# Mutations in a nanobody against a Eubacteriales RNA-binding protein

The target, an RNA-binding protein from Eubacteriales: MWDSNDNYDVRDGARGVVRDTCRKGLILALENGQEAFAFFSGLLPGTEVFCTVLKPSNENLRMLVSVDAVLEEDLAA

The starting nanobody, numbered sequentially rather than by an antibody scheme: QVQLQESGGGLVQAGGSLRLSCTTSGFTYSANSISWFRQAPGEEREFVGAIWLLIDLTDYADSVKGRFTISRDNAKNTFYLQMNSLKTEDTAVYYCAKGKYTEVKENENFYDYWGQGTQVTVSS

Predicted complex (target, then binder):
């Protein structure tokens, strides 16, 4: 369970929802309200995932995460 | 401040090759992406391809896959679009563009920074 009062840090696990797609990637909304980017494809907006923080955000980088698992009821091709 | 400038455009015969350059300034070292677009007369800007700086990854529109290659200089301030096997339908003004973060989209409205463009004309 992640701490909703702090920013995520490297190796933190987080639950998120796919908010948007882009080329070679996904934009996720994490439970603490932060957005993240993952190099992962093939999920529709609304899909729930578990992810691990790879790099924290800064002014030039959206938080980078890996998608570890898909908690999905609504997959589409 | 981020600034982009394209160069290397010109007239080339179909089947030929041309290399475009995108010189950047004000670019911070944090990992970002650079995208290439093109615009033929009377059309909207069309996504051509992109390179992500954080990882060694490129991506291309279907219309140019196998013919165009994006790379960068070791000095990291210049990006290249190598265009091979050129066709007359490749005739366009070519732009490089940058958004704020890593993400790449085909929608031109996603991008905050654009060069002035360089004309490529492919004659039959």

All structures and binding effects described here are computed predictions, not measurements.

## p.Lys100Trp

Following p.Lys100Trp, predicted binding to the target is reduced. Lys100, in the binder's CDR3, only grazes the target's loop residues Glu59 and Asn60, yet with tryptophan here the nanobody cannot be placed with confidence. A flexible, positive side chain may suit the neighborhood of Glu59 better than a bulky ring. The starting sequence remains the working design.

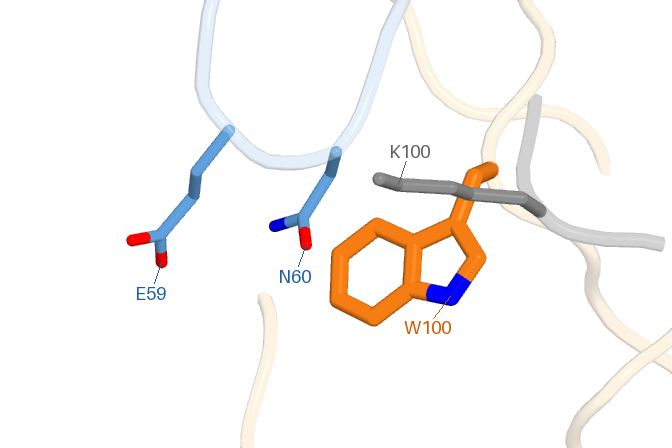
The p.Lys100Trp site near target Glu59 and Asn60, with the old side chain gray, the new one orange and target residues blue. Each close-up shows one of several predicted models, with close polar atoms joined by dashes; a bond that most other predictions lack is treated as absent in the text.

## p.Asn32Glu

Basically, p.Asn32Glu pushes predicted binding upward. In CDR1, Asn32 only brushes the target's Asn60, whereas the longer glutamate rests against it, and the binder's Tyr29 also picks up a contact with target Glu59. No new salt bridge appears, so reach seems a likelier explanation than charge. This mutant becomes the working design.

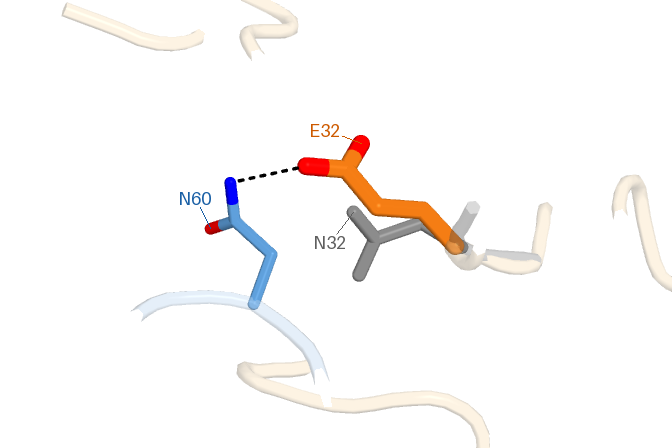
The p.Asn32Glu mutation beside target Asn60.

## p.Glu103Ile

Here's the takeaway for p.Glu103Ile: modelled binding deteriorates sharply. Glu103 in CDR3 lies against the target's Cys22, Ile27, Phe37 and Arg62, and forms a salt bridge with that arginine. Isoleucine gives no reliable bound arrangement. Although the site is partly hydrophobic, it apparently needs a side chain that also answers the positive charge.

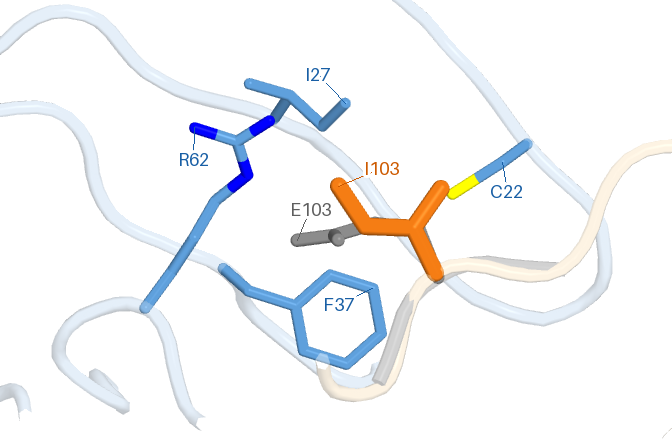
The p.Glu103Ile mutant laid onto the earlier pose, with target Cys22, Ile27, Phe37 and Arg62.

## p.Lys105Leu

In the p.Lys105Leu mutant, binding is predicted to be far weaker than in the working design. Lys105 in CDR3 pairs with Asp20 on a target strand and leans on nearby Cys22. Leucine offers hydrocarbon but no charge, and the complex becomes uncertain, plausibly because the salt bridge can no longer form.

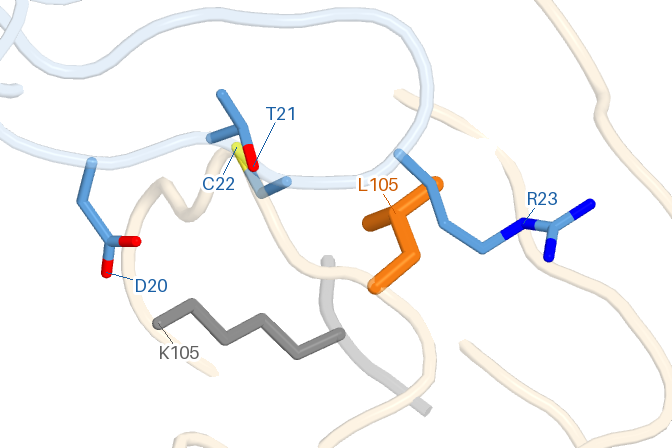
The p.Lys105Leu mutant laid onto the earlier pose, with target Asp20, Thr21, Cys22 and Arg23.

## p.Glu106Asp

For p.Glu106Asp, the computed result is a gain in binding over the working design. Both acids at this CDR3 position form a salt bridge with the target's Arg23, so the contacts alone do not explain the difference. Aspartate is one methylene shorter and may hold the same pairing with less freedom to lose. Asp106 is carried forward with Glu32.

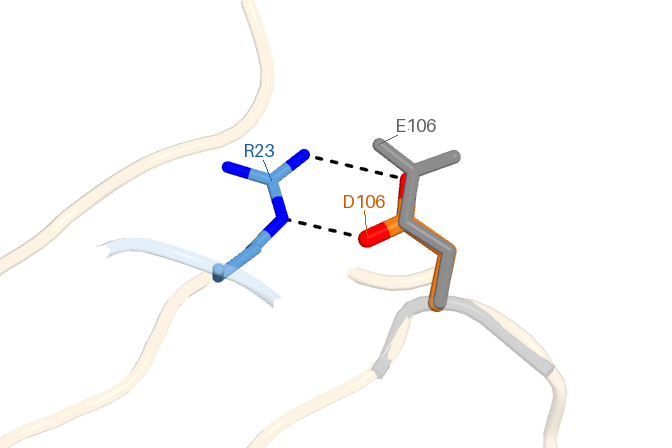
The p.Glu106Asp mutation beside target Arg23.

## p.Glu103Asn

Following p.Glu103Asn, predicted binding is greatly reduced, and no dependable placement emerges. Asparagine is polar but neutral, so it cannot replace the salt bridge to target Arg62. It is also shorter than glutamate, which probably makes the target's Cys22, Ile27 and Phe37 harder to reach. The binder keeps Glu103.

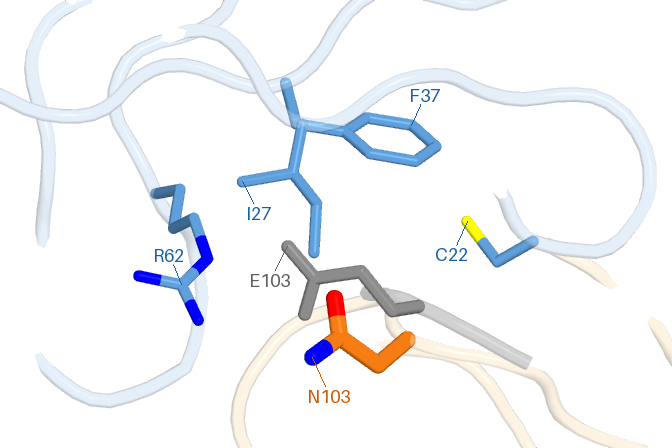
The p.Glu103Asn mutant superimposed on the earlier pose, with target Cys22, Ile27, Phe37 and Arg62.

## p.Asp59Tyr

In short, p.Asp59Tyr pushes modelled binding steeply downward. Asp59 in CDR2 forms a salt bridge with the target's Arg23 and touches its neighbor Lys24. Tyrosine puts a large neutral ring in place of a small acid facing this basic loop, and the binding mode is left unresolved. Lost charge and added bulk could both contribute.

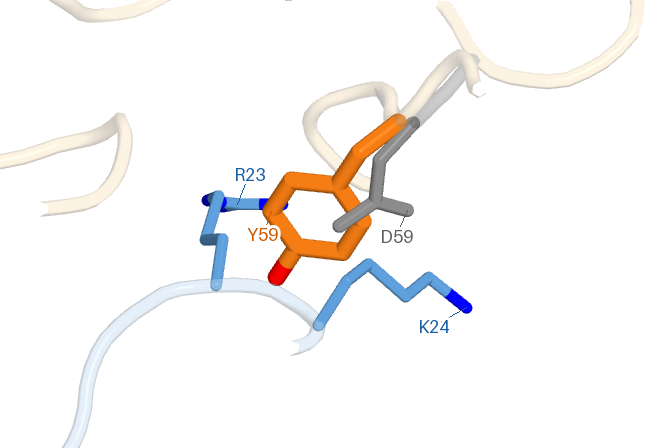
The p.Asp59Tyr mutant laid onto the earlier pose, with target Arg23 and Lys24.

## p.Lys100Tyr

The takeaway for p.Lys100Tyr is that predicted binding deteriorates severely. As with tryptophan, lysine's glancing contact with target Glu59 and Asn60 gives way to a poorly defined complex. So light a contact hardly accounts for the loss; perhaps the lysine's charge matters, or aromatic rings disturb the shape of CDR3.

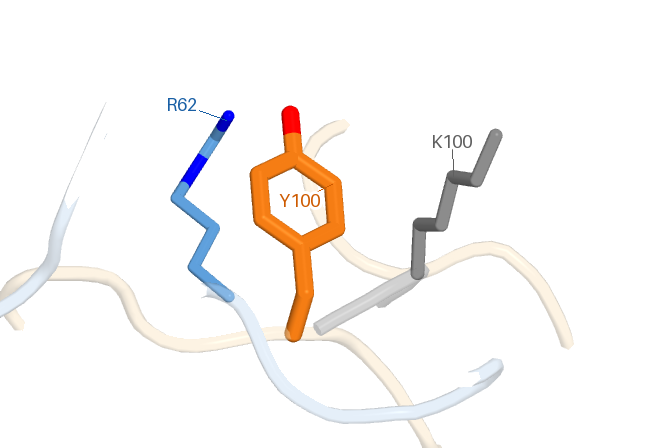
The p.Lys100Tyr mutant superimposed on the earlier pose, with target Arg62.

## p.Leu54His

In the p.Leu54His mutant, the modelled association is weaker than in the working design. Leu54 in CDR2 nestles against the target's strand residues Lys55 and Leu64. Histidine finds no lasting partner, and the binder's Glu32 also loses touch with target Asn60. A polar ring is probably a poorer match for the hydrocarbon of those strand side chains, and Leu54 stays.

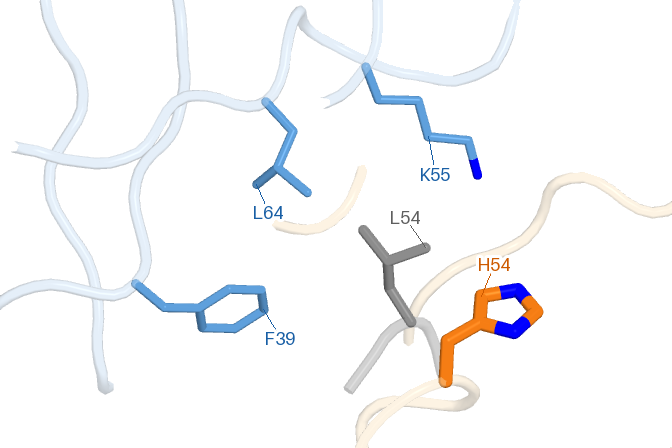
The p.Leu54His mutation with target Phe39, Lys55 and Leu64.

## p.Trp52Gln

For p.Trp52Gln, predicted binding comes out roughly level with the working design. Trp52 in CDR2 spans the target's Arg23, Lys24 and Phe39, while glutamine retains only Phe39. The binder's Thr102 also loses its contact with that ring.

Other binder residues appear to compensate: Leu54 now meets Phe39, Thr58 makes a backbone hydrogen bond to Lys24, and Asp59 gains a salt bridge with the same lysine. With no net gain, the working design keeps tryptophan.

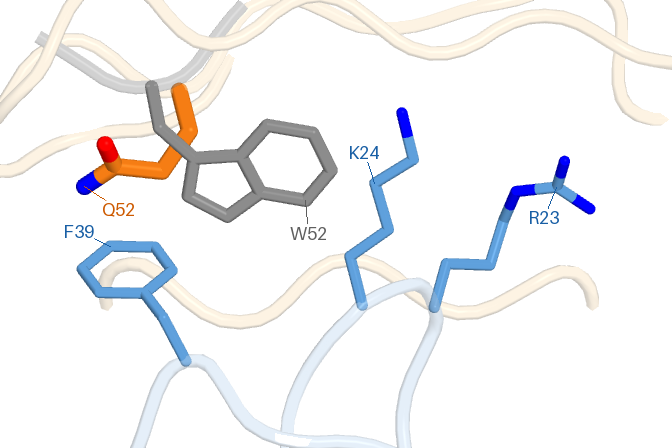
The p.Trp52Gln mutation with target Arg23, Lys24 and Phe39.

## p.Lys105Ser

Following p.Lys105Ser, computed binding is reduced. Serine keeps neither the salt bridge to target Asp20 nor the contact with Cys22, and the binder's Thr102 comes away from target Phe39. Since both a hydrophobic and a small polar replacement fall short, lysine's combination of length and positive charge seems to be what counts.

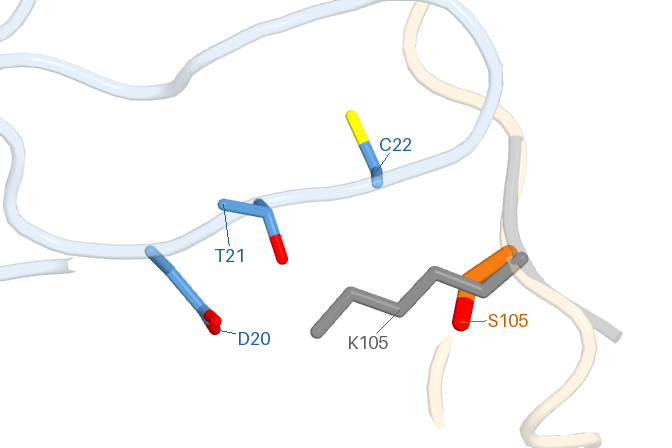
The p.Lys105Ser mutation with target Asp20, Thr21 and Cys22.

## p.Glu103Asp

Basically, p.Glu103Asp sends predicted binding a long way down. Aspartate preserves the salt bridge with target Arg62 and still touches Ile27, but gives up the packing against Cys22, Phe37 and Arg62 itself. The binder's Thr102 again loses target Phe39. Charge alone appears insufficient: the same shortening that helps at binder position 106 is costly here, where glutamate's length seems to fill the site.

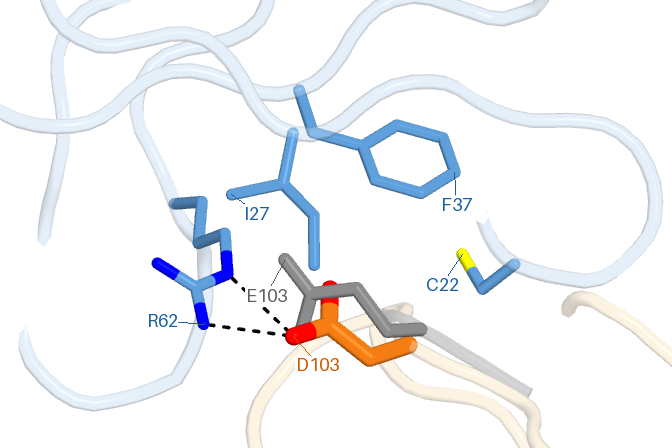
The p.Glu103Asp mutation with target Cys22, Ile27, Phe37 and Arg62.

## p.Glu32Ile

Here's the takeaway for p.Glu32Ile: predicted binding improves. In the working design, Glu32 by now touches target Asn60 and Leu61, whereas isoleucine touches only Asn60. The new contacts are in CDR3, where Tyr101 reaches target Glu59 and Thr102 exchanges target Phe39 for Leu61.

Position 32 evidently needs no charge. Isoleucine may help the binder's loops settle against the target, and removing an acid near target Glu59 could also help. The working design now carries Ile32 and Asp106.

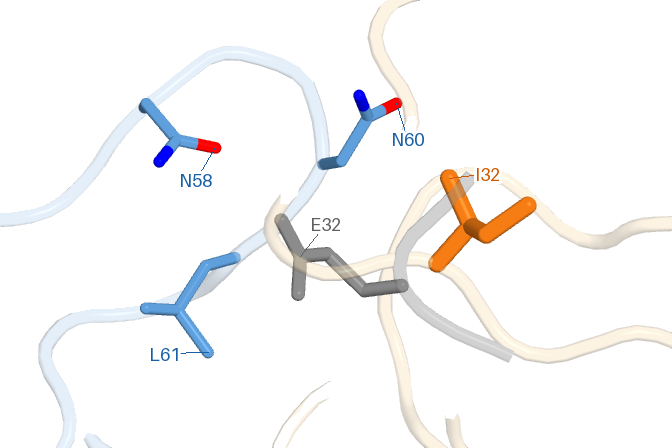
The p.Glu32Ile mutation with target Asn58, Asn60 and Leu61.

## p.Val104Leu

In the p.Val104Leu mutant, binding is expected to be much weaker than in the working design. Val104 in CDR3 sits against target Arg23, and their backbones share a hydrogen bond. Leucine could in principle make that bond too, yet it yields no trustworthy complex. Its longer side chain may prevent the close approach that backbone pairing needs.

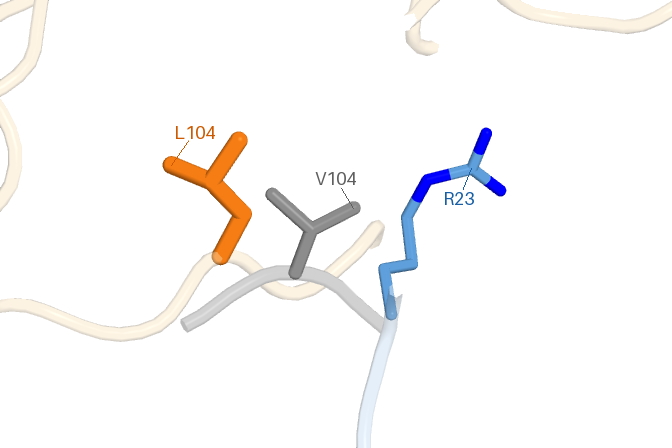
The p.Val104Leu mutation beside target Arg23.

## p.Trp52Leu

For p.Trp52Leu, the prediction is a large loss of binding relative to the working design. Leucine sustains none of tryptophan's contacts with target Arg23, Lys24 and Phe39, and the binder's Leu54 parts from target Lys55. Unlike glutamine, it brings no compensating contacts, which suggests that hydrophobicity alone is not enough at this position.

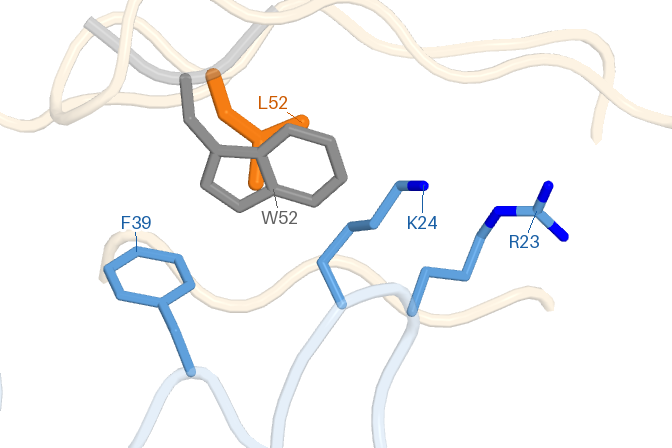
The p.Trp52Leu mutation with target Arg23, Lys24 and Phe39.

## p.Tyr101His

Following p.Tyr101His, modelled binding is sharply reduced. Tyr101 in CDR3 lies along the target loop formed by Glu59, Asn60, Leu61 and Arg62. With histidine, the nanobody's position on the target becomes uncertain. The smaller, more polar ring probably cannot cover the same stretch, and tyrosine is retained.

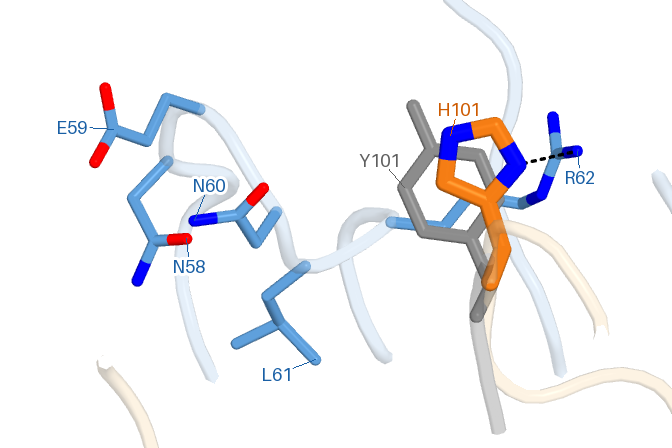
The p.Tyr101His mutation along the target loop from Asn58 to Arg62.

## p.Thr102Ile

Put simply, p.Thr102Ile pushes predicted binding upward. Thr102 in CDR3 contacts target Phe37 and Leu61 and makes a backbone-to-backbone hydrogen bond with Asn60. Isoleucine keeps all of this and adds target Phe39. It shares threonine's beta branching but has an ethyl group in place of the hydroxyl, which likely suits this hydrophobic patch. Ile102 joins the working design.

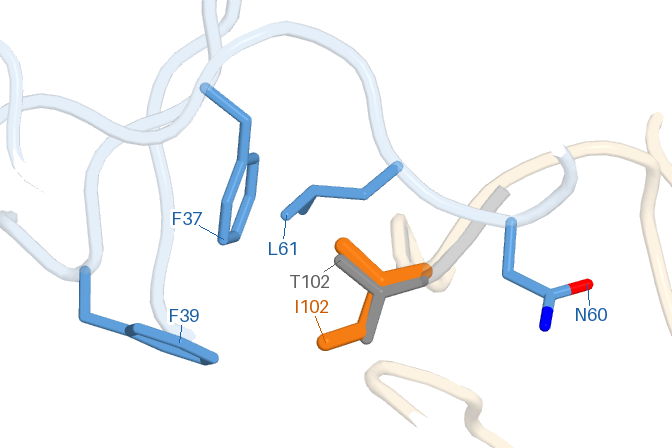
The p.Thr102Ile mutation with target Phe37, Phe39, Asn60 and Leu61.

## p.Trp52Asp

The takeaway for p.Trp52Asp is that computed binding deteriorates badly. An acid might seem suited to target Arg23 and Lys24, but aspartate holds neither them nor Phe39, perhaps because it is too short. The nanobody shifts: its Leu54 meets target Leu61, while CDR1 loses the backbone hydrogen bonds from Thr28 to target Glu59 and Asn60 and from Ser30 to Asn60. Trp52 stays.

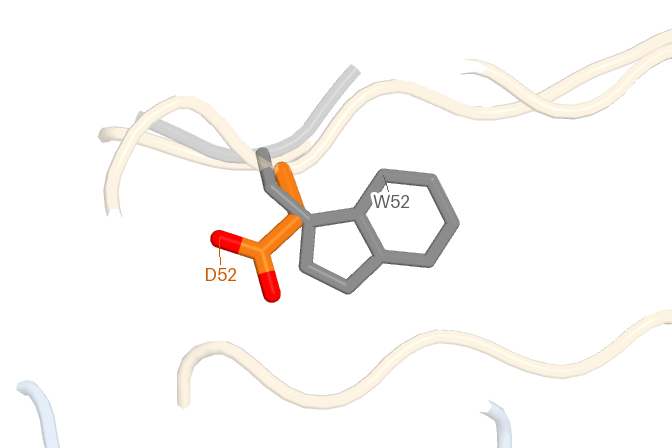
The p.Trp52Asp site, with the previous binder laid onto the new pose and no target residue close enough to be drawn.

## The final design: p.Asn32Ile + p.Thr102Ile + p.Glu106Asp

The best design of the series has a confidently modelled interface and is predicted to bind far better than the starting nanobody.

Its sequence: QVQLQESGGGLVQAGGSLRLSCTTSGFTYSAISISWFRQAPGEEREFVGAIWLLIDLTDYADSVKGRFTISRDNAKNTFYLQMNSLKTEDTAVYYCAKGKYIEVKDNENFYDYWGQGTQVTVSS

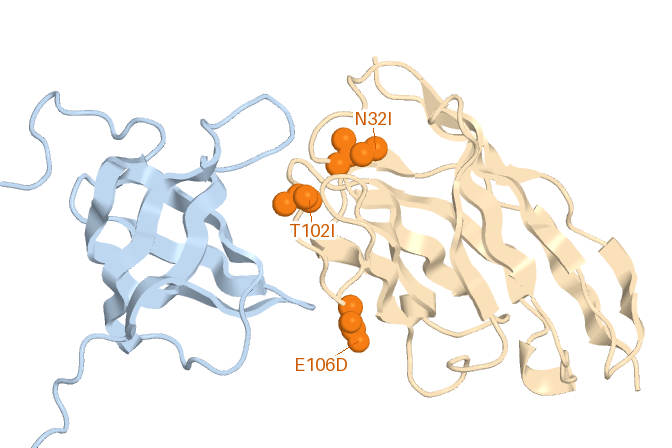
The whole final complex, with the target pale blue, the binder pale orange and the side chains that differ from the start as orange spheres.

## What this target wants from a binder

The predictions favor a CDR3 that combines close packing with well-placed charges. Tyr101 covers the target loop from Asn60 to Arg62, and hydrophobic Ile102 meets target Phe37, Phe39 and Leu61. Position 103 needs both the length and the charge of glutamate, and compact Val104 suits backbone pairing with target Arg23. Lys105 supplies a long cation for target Asp20, while the shorter acid is preferred at 106, opposite Arg23.

In CDR2, the models favor acidic Asp59 against target Arg23 and Lys24, aliphatic Leu54 against target Lys55 and Leu64, and the broad ring of Trp52, for which only glutamine is a tolerated substitute among those tried. In CDR1, isoleucine ranks best at 32, beside the backbone hydrogen bonds that Thr28 and Ser30 make to the target.

The predictions argue against aromatic rings at binder position 100, removing the charge at 59, 103 or 105, shortening Glu103 or lengthening Val104. They also disfavor histidine at 54 or 101, and leucine or aspartate at 52.